The target is an Lrp/AsnC family transcriptional regulator from Candidatus Woesearchaeota archaeon.

Its sequence: MKFATKKDVLLMSFFRNNARENLTRISRITRIPVSTIFDKLRDYEKELVKKHTTLLDFRKLGFDIKVNVLYRISRDSREEFKNFVMMHENVNSIFKINNGFDFLVEAIFRDLNDYHKFNEQLEKFNIQVKQEMFILEDLKREGFLSDMNKTESLFVEE

Our starting minibinder: HRKPYAEMSPRERREMREDLERRRDRAKERYEEYLRRYGGEDYNKEFYVEYLFDIYEELLEALDESDDPEEIDDLEKLFRRVADYIREVLR

A model of the two together, with the target as the first chain:
């Protein structure tokens, strides 16, 4: 498996915490030569990193509602629903899922009135099942592969 | 620059350092030209190239702080590889 070694998982933990981490600092902590770290960084950027972005606290921006919604959409509306939701300004994430549902959608709104308007826009689709889960608080986001001390079970020993 | 650092005169060591700085400056000029033509079109590439320049500065600092000739030789080689890679990314 590509990028599954102990060294790879260790280095990823640094970049998962700080995408612009100092290579000499990583080298001092891990005792991996800086040249090796650079070679790995280059490979990760080329083949593994999808995007560089920033996590935001949306409540501080006045977006008080975060909801995760499970949808099952009839076959005749499914693609249309997906495309509409994919492009919608309030949608933060969409996942294709299983177990009786087609999509899990995370959406963010200023208030419940805006959420109601979003739901009105979806009335044109044939939604068979809908299950809402309002997110009260983000307890952990992007924590996977982010702690060098907790990654030992995730790598393949070489 | 194939001569080991330990065999360089003080003058040759200064010239090596100045050459690394000139390489950085030329890469920055190339990136500024890239931005004039293509800026805003690929934000992930721009983020990454700017990080490579941070790495440049980091390597220059490490080279200045080292008193180990072998480490200095390794850092110089790495600096040049980073410079070459920036050019590759901007192609």
């Amino acid at each position: 498996m590509k990028f599954a070694t102990k060294k790879d998982v260790l280095l990823m933990s640094f970049f998962r915490n700080n995408a612009r981490e100092n290579l000499t600092r990583i080298s001092r902590i891990t005792r991996i030569p800086v040249s090796t770290i650079f070679d790995k960084l280059r490979d990760y950027e080329k083949e593994l990193v999808k995007k560089h972005t920033t996590l935001l606290d949306f409540r501080k921006l006045g977006f008080d509602i975060k909801v995760n919604v499970l949808y099952r959409i009839s076959r005749d509306s499914r693609e249309e629903f997906k495309n509409f939701v994919m492009m919608h300004e309030n949608v933060n994430s969409i996942f294709k899922i299983n177990n009786g549902f087609d999509f899990l959608v995370e959406a963010i709104f200023r208030d419940l009135n805006d959420y109601h308007k979003f739901n009105e826009q979806l009335e044109k689709f044939n939604i068979q099942v809908k299950q809402e889960m309002f997110i009260l608080e983000d307890l952990k986001r992007e924590g996977f592969l982010s702690d060098m001390n907790k990654t030992e079970s995730l790598f393949v020993e070489e | 620059h194939r001569k080991p650092y330990a065999e360089m005169s003080p003058r040759e060591r200064r010239e090596m350092r100045e050459d690394l700085e000139r390489r950085r400056d030329r890469a920055k000029e190339r990136y500024e030209e890239y931005l004039r033509r293509y800026g805003g079109e690929d934000y992930n590439k721009e983020f990454y190239v700017e990080y490579l320049f941070d790495i440049y500065e980091e390597l220059l600092e490490a080279l200045d702080e080292s008193d180990d000739p072998e480490e200095i030789d390794d850092l110089e080689k790495l600096f040049r590889r980073v410079a070459d890679y920036i050019r590759e990314v901007l192609r």

Every structure here is computed, and every verdict on binding comes from a prediction, not a measurement.

Our first trial makes Asn44→Gln, Phe47→Trp and Tyr85→Trp in the binder. Asn44 touches the target's Lys51 and His52, Phe47 rests on its Ala19, Arg20 and His52, and Tyr85 on its Phe38 and Arg42. The variant scores level with the start, which remains the running best. The larger side chains keep these contacts and Trp85 reaches target Lys46, suggesting room to spare.

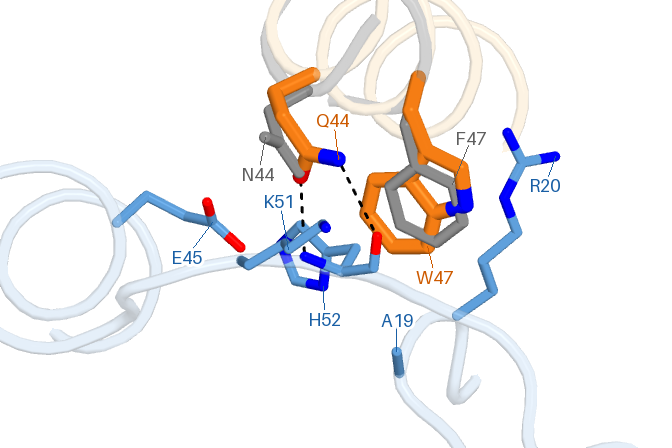
Phe47→Trp and Asn44→Gln, old side chains gray and new orange, with target Arg20, Lys51 and His52 in blue. Only one of the repeated predictions is pictured each time, with dashes for its possible hydrogen bonds; the text follows the consensus of the predictions, so the two can differ.

Next come Phe47→Met, Tyr48→Phe and Ile55→Leu, where Tyr48 lies against target Glu45 and Ile55 against target Leu23. The set is predicted to be harmful. Phe48 and Leu55 keep those partners, but Met47 retains only target His52. A flexible chain probably covers target Ala19 and Arg20 less well than a flat ring.

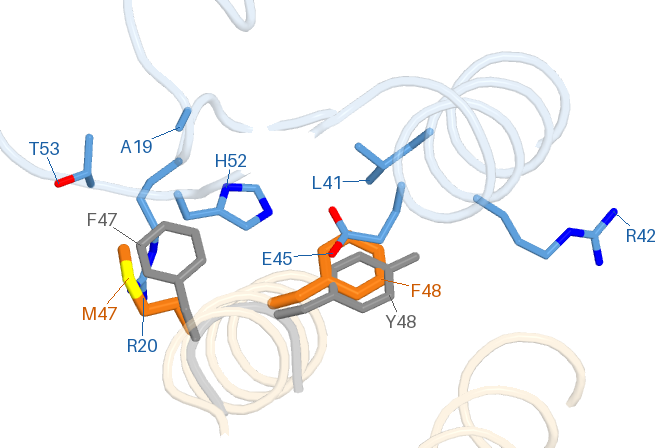
Phe47→Met and Tyr48→Phe near target Arg20, Glu45 and His52.

Now consider Phe47→Leu, Glu58→Asp and Leu78→Phe. Glu58 hydrogen-bonds to the backbone of target Leu23 and Thr24, while Leu78 touches target Val34, Ser35 and Phe38. This scores far below the running best, with no reliable placement of the binder. Glutamate suits the exposed amides at the start of a target helix, and aspartate may be too short to reach them.

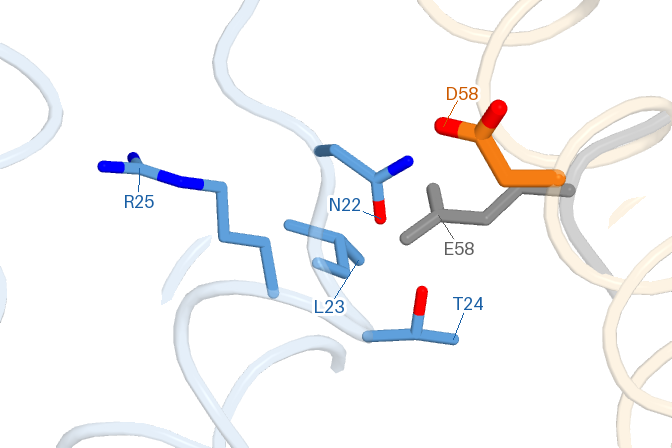
Glu58→Asp beside target Asn22, Leu23 and Thr24.

We try Glu58→Arg, Ala62→Ser and Val82→Lys. Ala62 grazes target Thr24, and Val82 sits on target Phe38. These are expected to reduce affinity sharply. No convincing complex emerges, plausibly because positive charges suit neither the amides nor the hydrophobic patch.

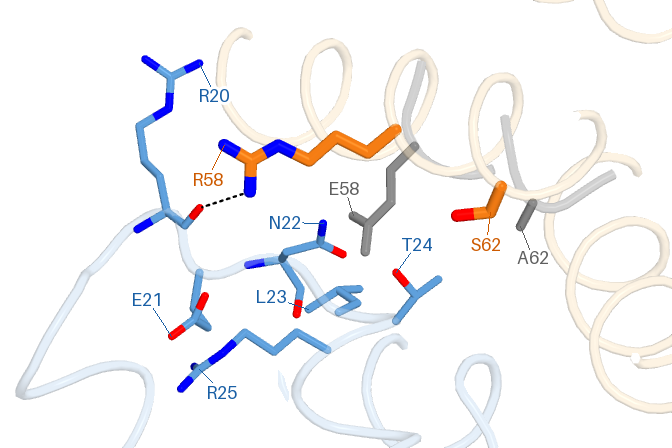
Glu58→Arg and Ala62→Ser near target Leu23 and Thr24.

The next trial combines Phe47→Gln, Glu50→Gln and Leu52→Gly. Glu50's backbone bonds to target Arg20, and Leu52 brushes target Phe38. It scores far below the running best. Despite new contacts elsewhere, positions 47 and 50 largely let go of that arginine, and glycine may also destabilize the binder's second helix.

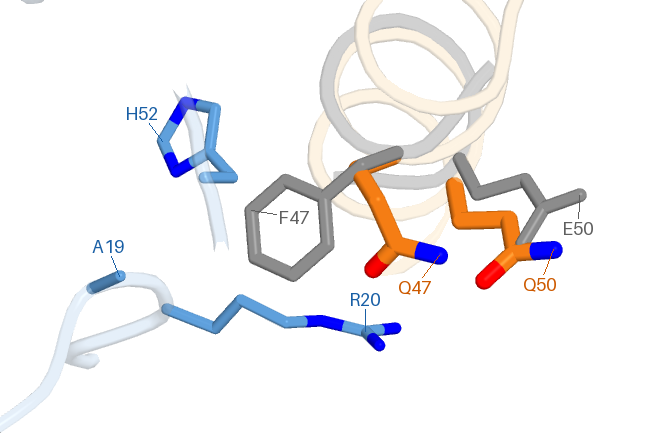
Phe47→Gln and Glu50→Gln with target Ala19, Arg20 and His52.

What about Phe47→Tyr, Tyr51→Glu and Leu78→Phe? Tyr51 lies among target Arg20, Glu21 and Leu41, hydrogen-bonding to Glu21's backbone. The combination is predicted to be very harmful, and the binder's position becomes uncertain. Putting a charge in place of that nestled ring is one suspect, though the replacements cannot be separated.

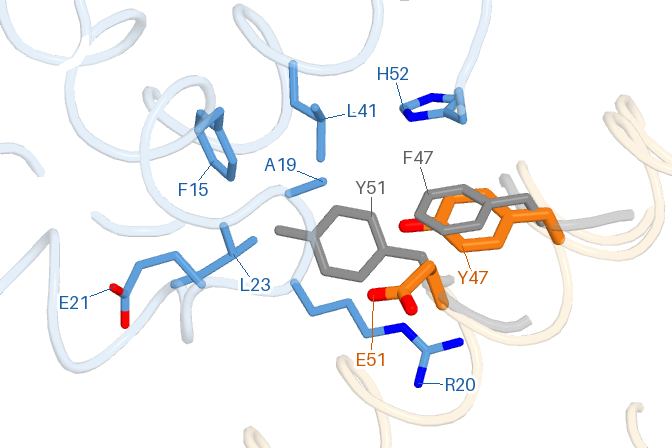
Tyr51→Glu and Phe47→Tyr near target Arg20, Glu21 and Leu41.

Then we have Glu58→Trp, Leu78→Trp and Arg81→Phe, where Arg81 forms a salt bridge with target Asp39. A large reduction in affinity is expected. All the new rings touch the target, but the salt bridge and Glu58's hydrogen bonds vanish. Bulk seems a poor substitute for those polar links.

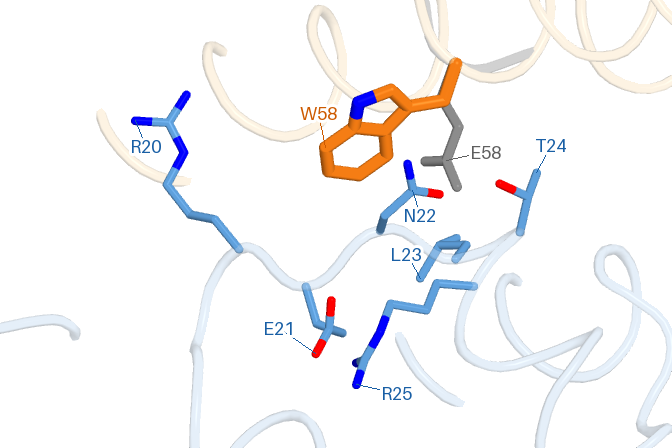
Glu58→Trp beside target Glu21, Asn22 and Thr24.

We turn to Phe47→Trp and Glu50→Ser, both at target Arg20, and Leu78→Val, at target Val34, Ser35 and Phe38. This scores above the start and becomes the running best. Trp47's backbone and Ser50 both hydrogen-bond to the arginine. Val78 keeps leucine's partners, and binder Asp74 gains hydrogen bonds to target Val34 and Ser35, though binder Asn44 loses its contacts. Perhaps the smaller valine lets the third helix settle closer, but no single replacement can claim the gain.

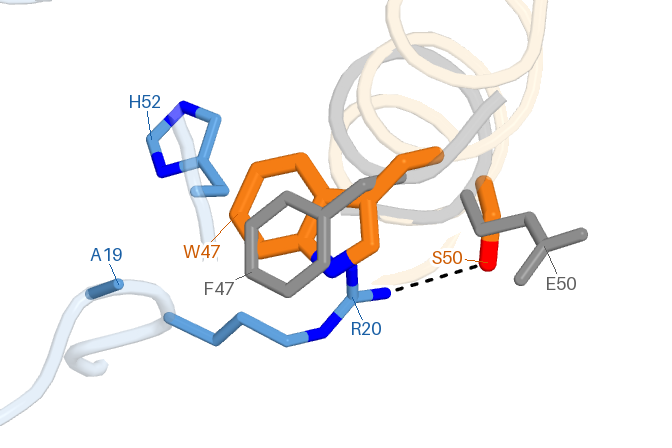
Phe47→Trp and Glu50→Ser with target Ala19, Arg20 and His52.

From this design we make Trp47→Tyr and Ser50→Glu, at target Arg20, and Arg81→Ser, at target Phe38 and Asp39. They are predicted to be harmful. Tyr47 loses target Ala19 and the bond to Arg20, and Ser81 cannot form the salt bridge. Either loss could matter.

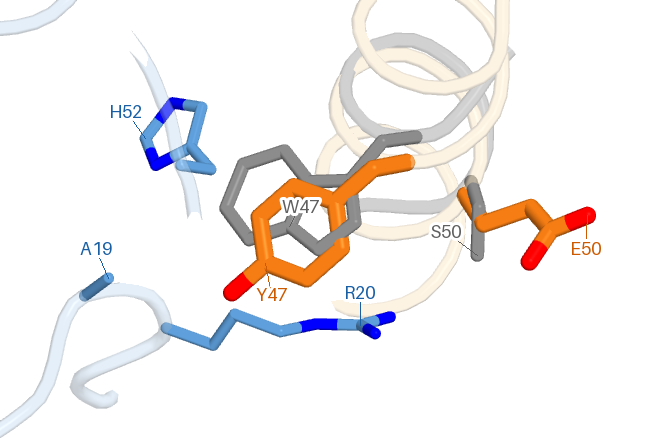
Trp47→Tyr and Ser50→Glu beside target Ala19, Arg20 and His52.

Next are Glu18→Arg, Tyr48→His and Asp74→Glu. Glu18 has no steady partner, Tyr48 touches target Glu45, and Asp74 meets target Pro33, Val34 and Ser35. The variant scores below the running best. Positions 18 and 48 behave as before, while Glu74 holds only target Ser35, so its extra length may fit this helix tip poorly.

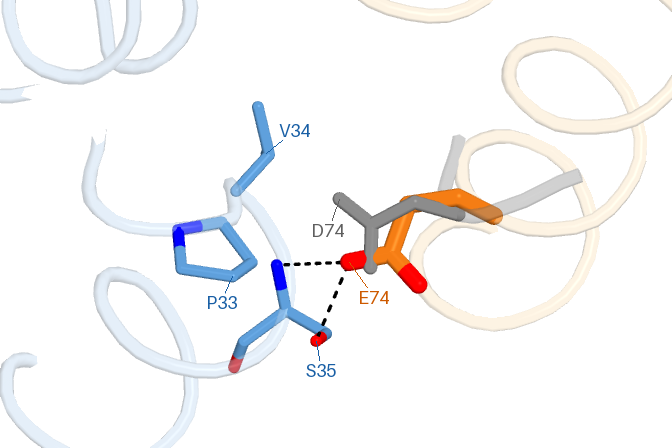
Asp74→Glu with target Pro33, Val34 and Ser35.

Now take Ser50→Asp, Asp54→Tyr and Glu58→His. Ser50 bonds to target Arg20, Asp54 pairs with its charge, and Glu58 holds target Leu23 and Thr24. These replacements are expected to reduce affinity. Asp50 merely grazes the arginine, Tyr54 leans on it, and His58 touches only target Asn22. A new salt bridge from binder Glu71 to target Arg28 apparently cannot repay the lost bonds.

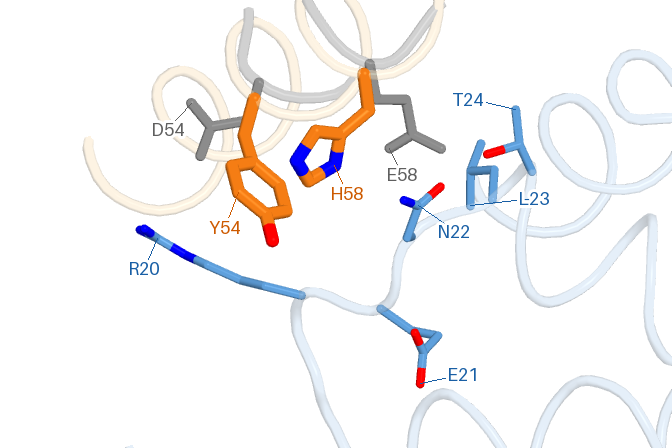
Glu58→His and Asp54→Tyr near target Arg20, Asn22 and Thr24.

Another trial brings Asp54→Glu, Tyr85→Trp and Glu88→Asn. The two acids pair with target Arg20 and Lys46 respectively, and Tyr85 touches target Phe38, Arg42 and Lys46. It scores below the running best. Glu54 keeps its bridge, Trp85 trades target Lys46 for Glu45, and Asn88 loses contact. Releasing that lysine may be the cost.

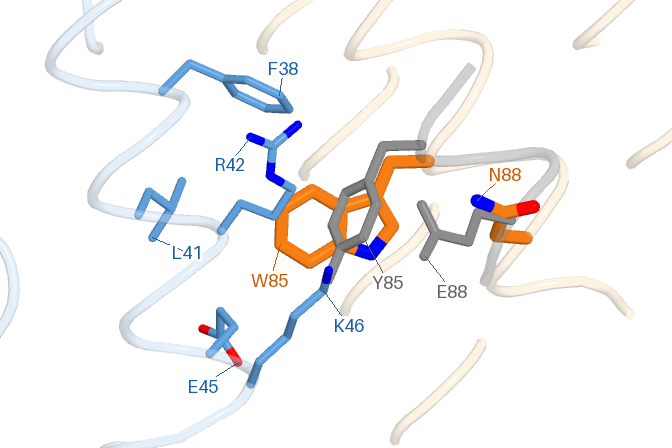
Tyr85→Trp and Glu88→Asn near target Phe38, Glu45 and Lys46.

We move to Tyr48→Leu, at target Glu45, with Val82→Ile and Tyr85→Trp, both on target Phe38. The set is expected to enhance affinity and becomes the running best. Leu48 only brushes its partner, Ile82 keeps its own, and Trp85 spans target Phe38, Leu41, Arg42 and Glu45. Binder Leu59 also reaches target Val34. Fuller hydrophobic packing is a likely reason, although Trp85 has already appeared in sets that bring no gain.

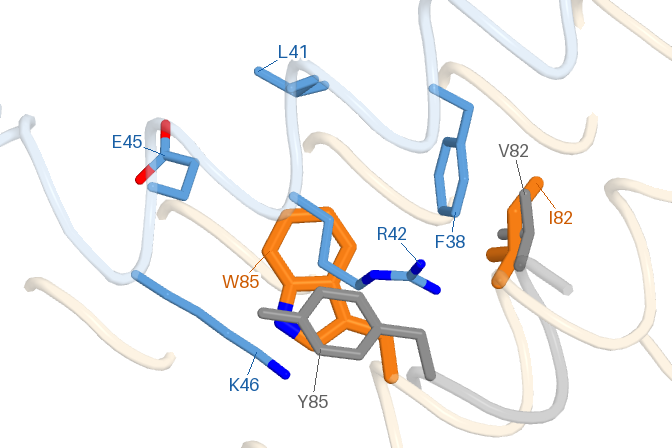
Tyr85→Trp and Val82→Ile with target Phe38, Leu41 and Arg42.

On that design we try Tyr51→Asn, Leu75→Ala and Val78→Ala. Tyr51 contacts target Arg20, Glu21 and Leu41, and the other two share target Val34. The result scores far below the running best. Asn51 and Ala78 hardly reach the target and Ala75 loses touch, probably leaving gaps along both binding helices.

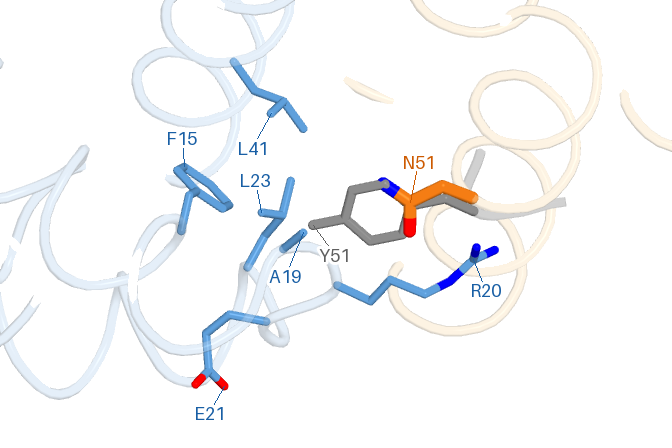
Tyr51→Asn among target Arg20, Glu21 and Leu41.

Consider Tyr51→Asp, Asp74→Ile and Arg81→Glu, whose old side chains bond to the target at Glu21, at Val34 and Ser35, and at Asp39. They are predicted to be very harmful. All those bonds disappear: Asp51 touches only target Arg20, Ile74 skims target Ser35, and Glu81 sits near target Asp39, which likely repels it.

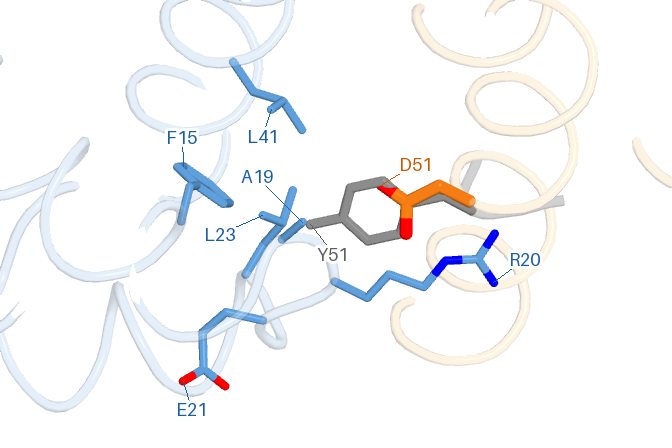
Tyr51→Asp among target Arg20, Glu21 and Leu41.

Then come Ser50→Asp, at target Arg20, and Leu52→Val and Ile82→Tyr, both against target Phe38. This variant scores below the running best. Asp50 loses the hydrogen bond, and although Tyr82 stays on the phenylalanine, binder Val52 and Arg81 come away from it. The packing around that ring seems sensitive to shape.

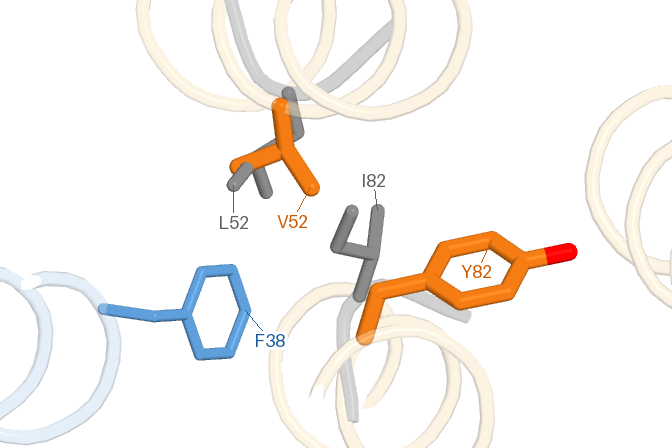
Ile82→Tyr and Leu52→Val around target Phe38.

We also try Leu52→Gln, Leu59→Tyr and Asp74→Glu. Leu52 touches target Phe38, and the others both meet target Val34. Affinity is expected to fall steeply. Neither Gln52 nor Tyr59 makes steady contact, and Glu74 bonds to target Ser35's side chain but loses the backbone. Lost packing and lost hydrogen bonds may both contribute.

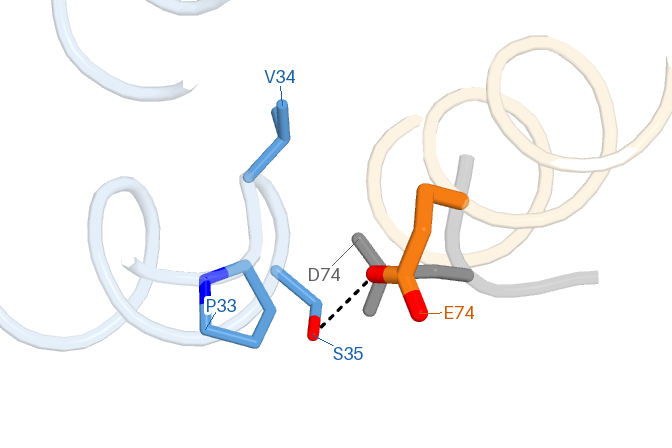
Asp74→Glu beside target Pro33, Val34 and Ser35.

The best design overall carries Phe47→Trp, Tyr48→Leu, Glu50→Ser, Leu78→Val, Val82→Ile and Tyr85→Trp. It scores far above the start, with a confidently predicted interface.

Its sequence: HRKPYAEMSPRERREMREDLERRRDRAKERYEEYLRRYGGEDYNKEWLVSYLFDIYEELLEALDESDDPEEIDDLEKVFRRIADWIREVLR

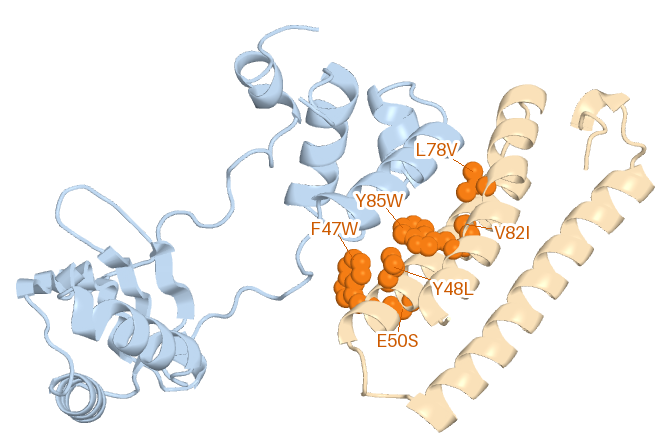
The final complex, target pale blue and binder pale orange, with changed side chains as orange spheres.

So what does this target want? Since the replacements come in groups, each preference is an inference. Around target Arg20, the predictions favor a broad ring at binder position 47, a small hydroxyl at 50 and an acid at 54, with Tyr51 both packing and bonding to the target's backbone. Where target helices begin, they favor acids of matching length: binder Glu58 for target Leu23 and Thr24, and binder Asp74 for target Val34 and Ser35.

Over target Val34 and Phe38, they favor a fitted hydrophobic surface made of binder Leu52, Leu59, Leu75, a compact Val78, Ile82 and Trp85. Salt bridges border it, from binder Arg81 to target Asp39 and from binder Glu88 to target Lys46. The predictions argue against removing the rings at 47 and 51, resizing or replacing the acids at 58 and 74, breaking the salt bridges, and putting bulky rings at 78 or a charge at 82.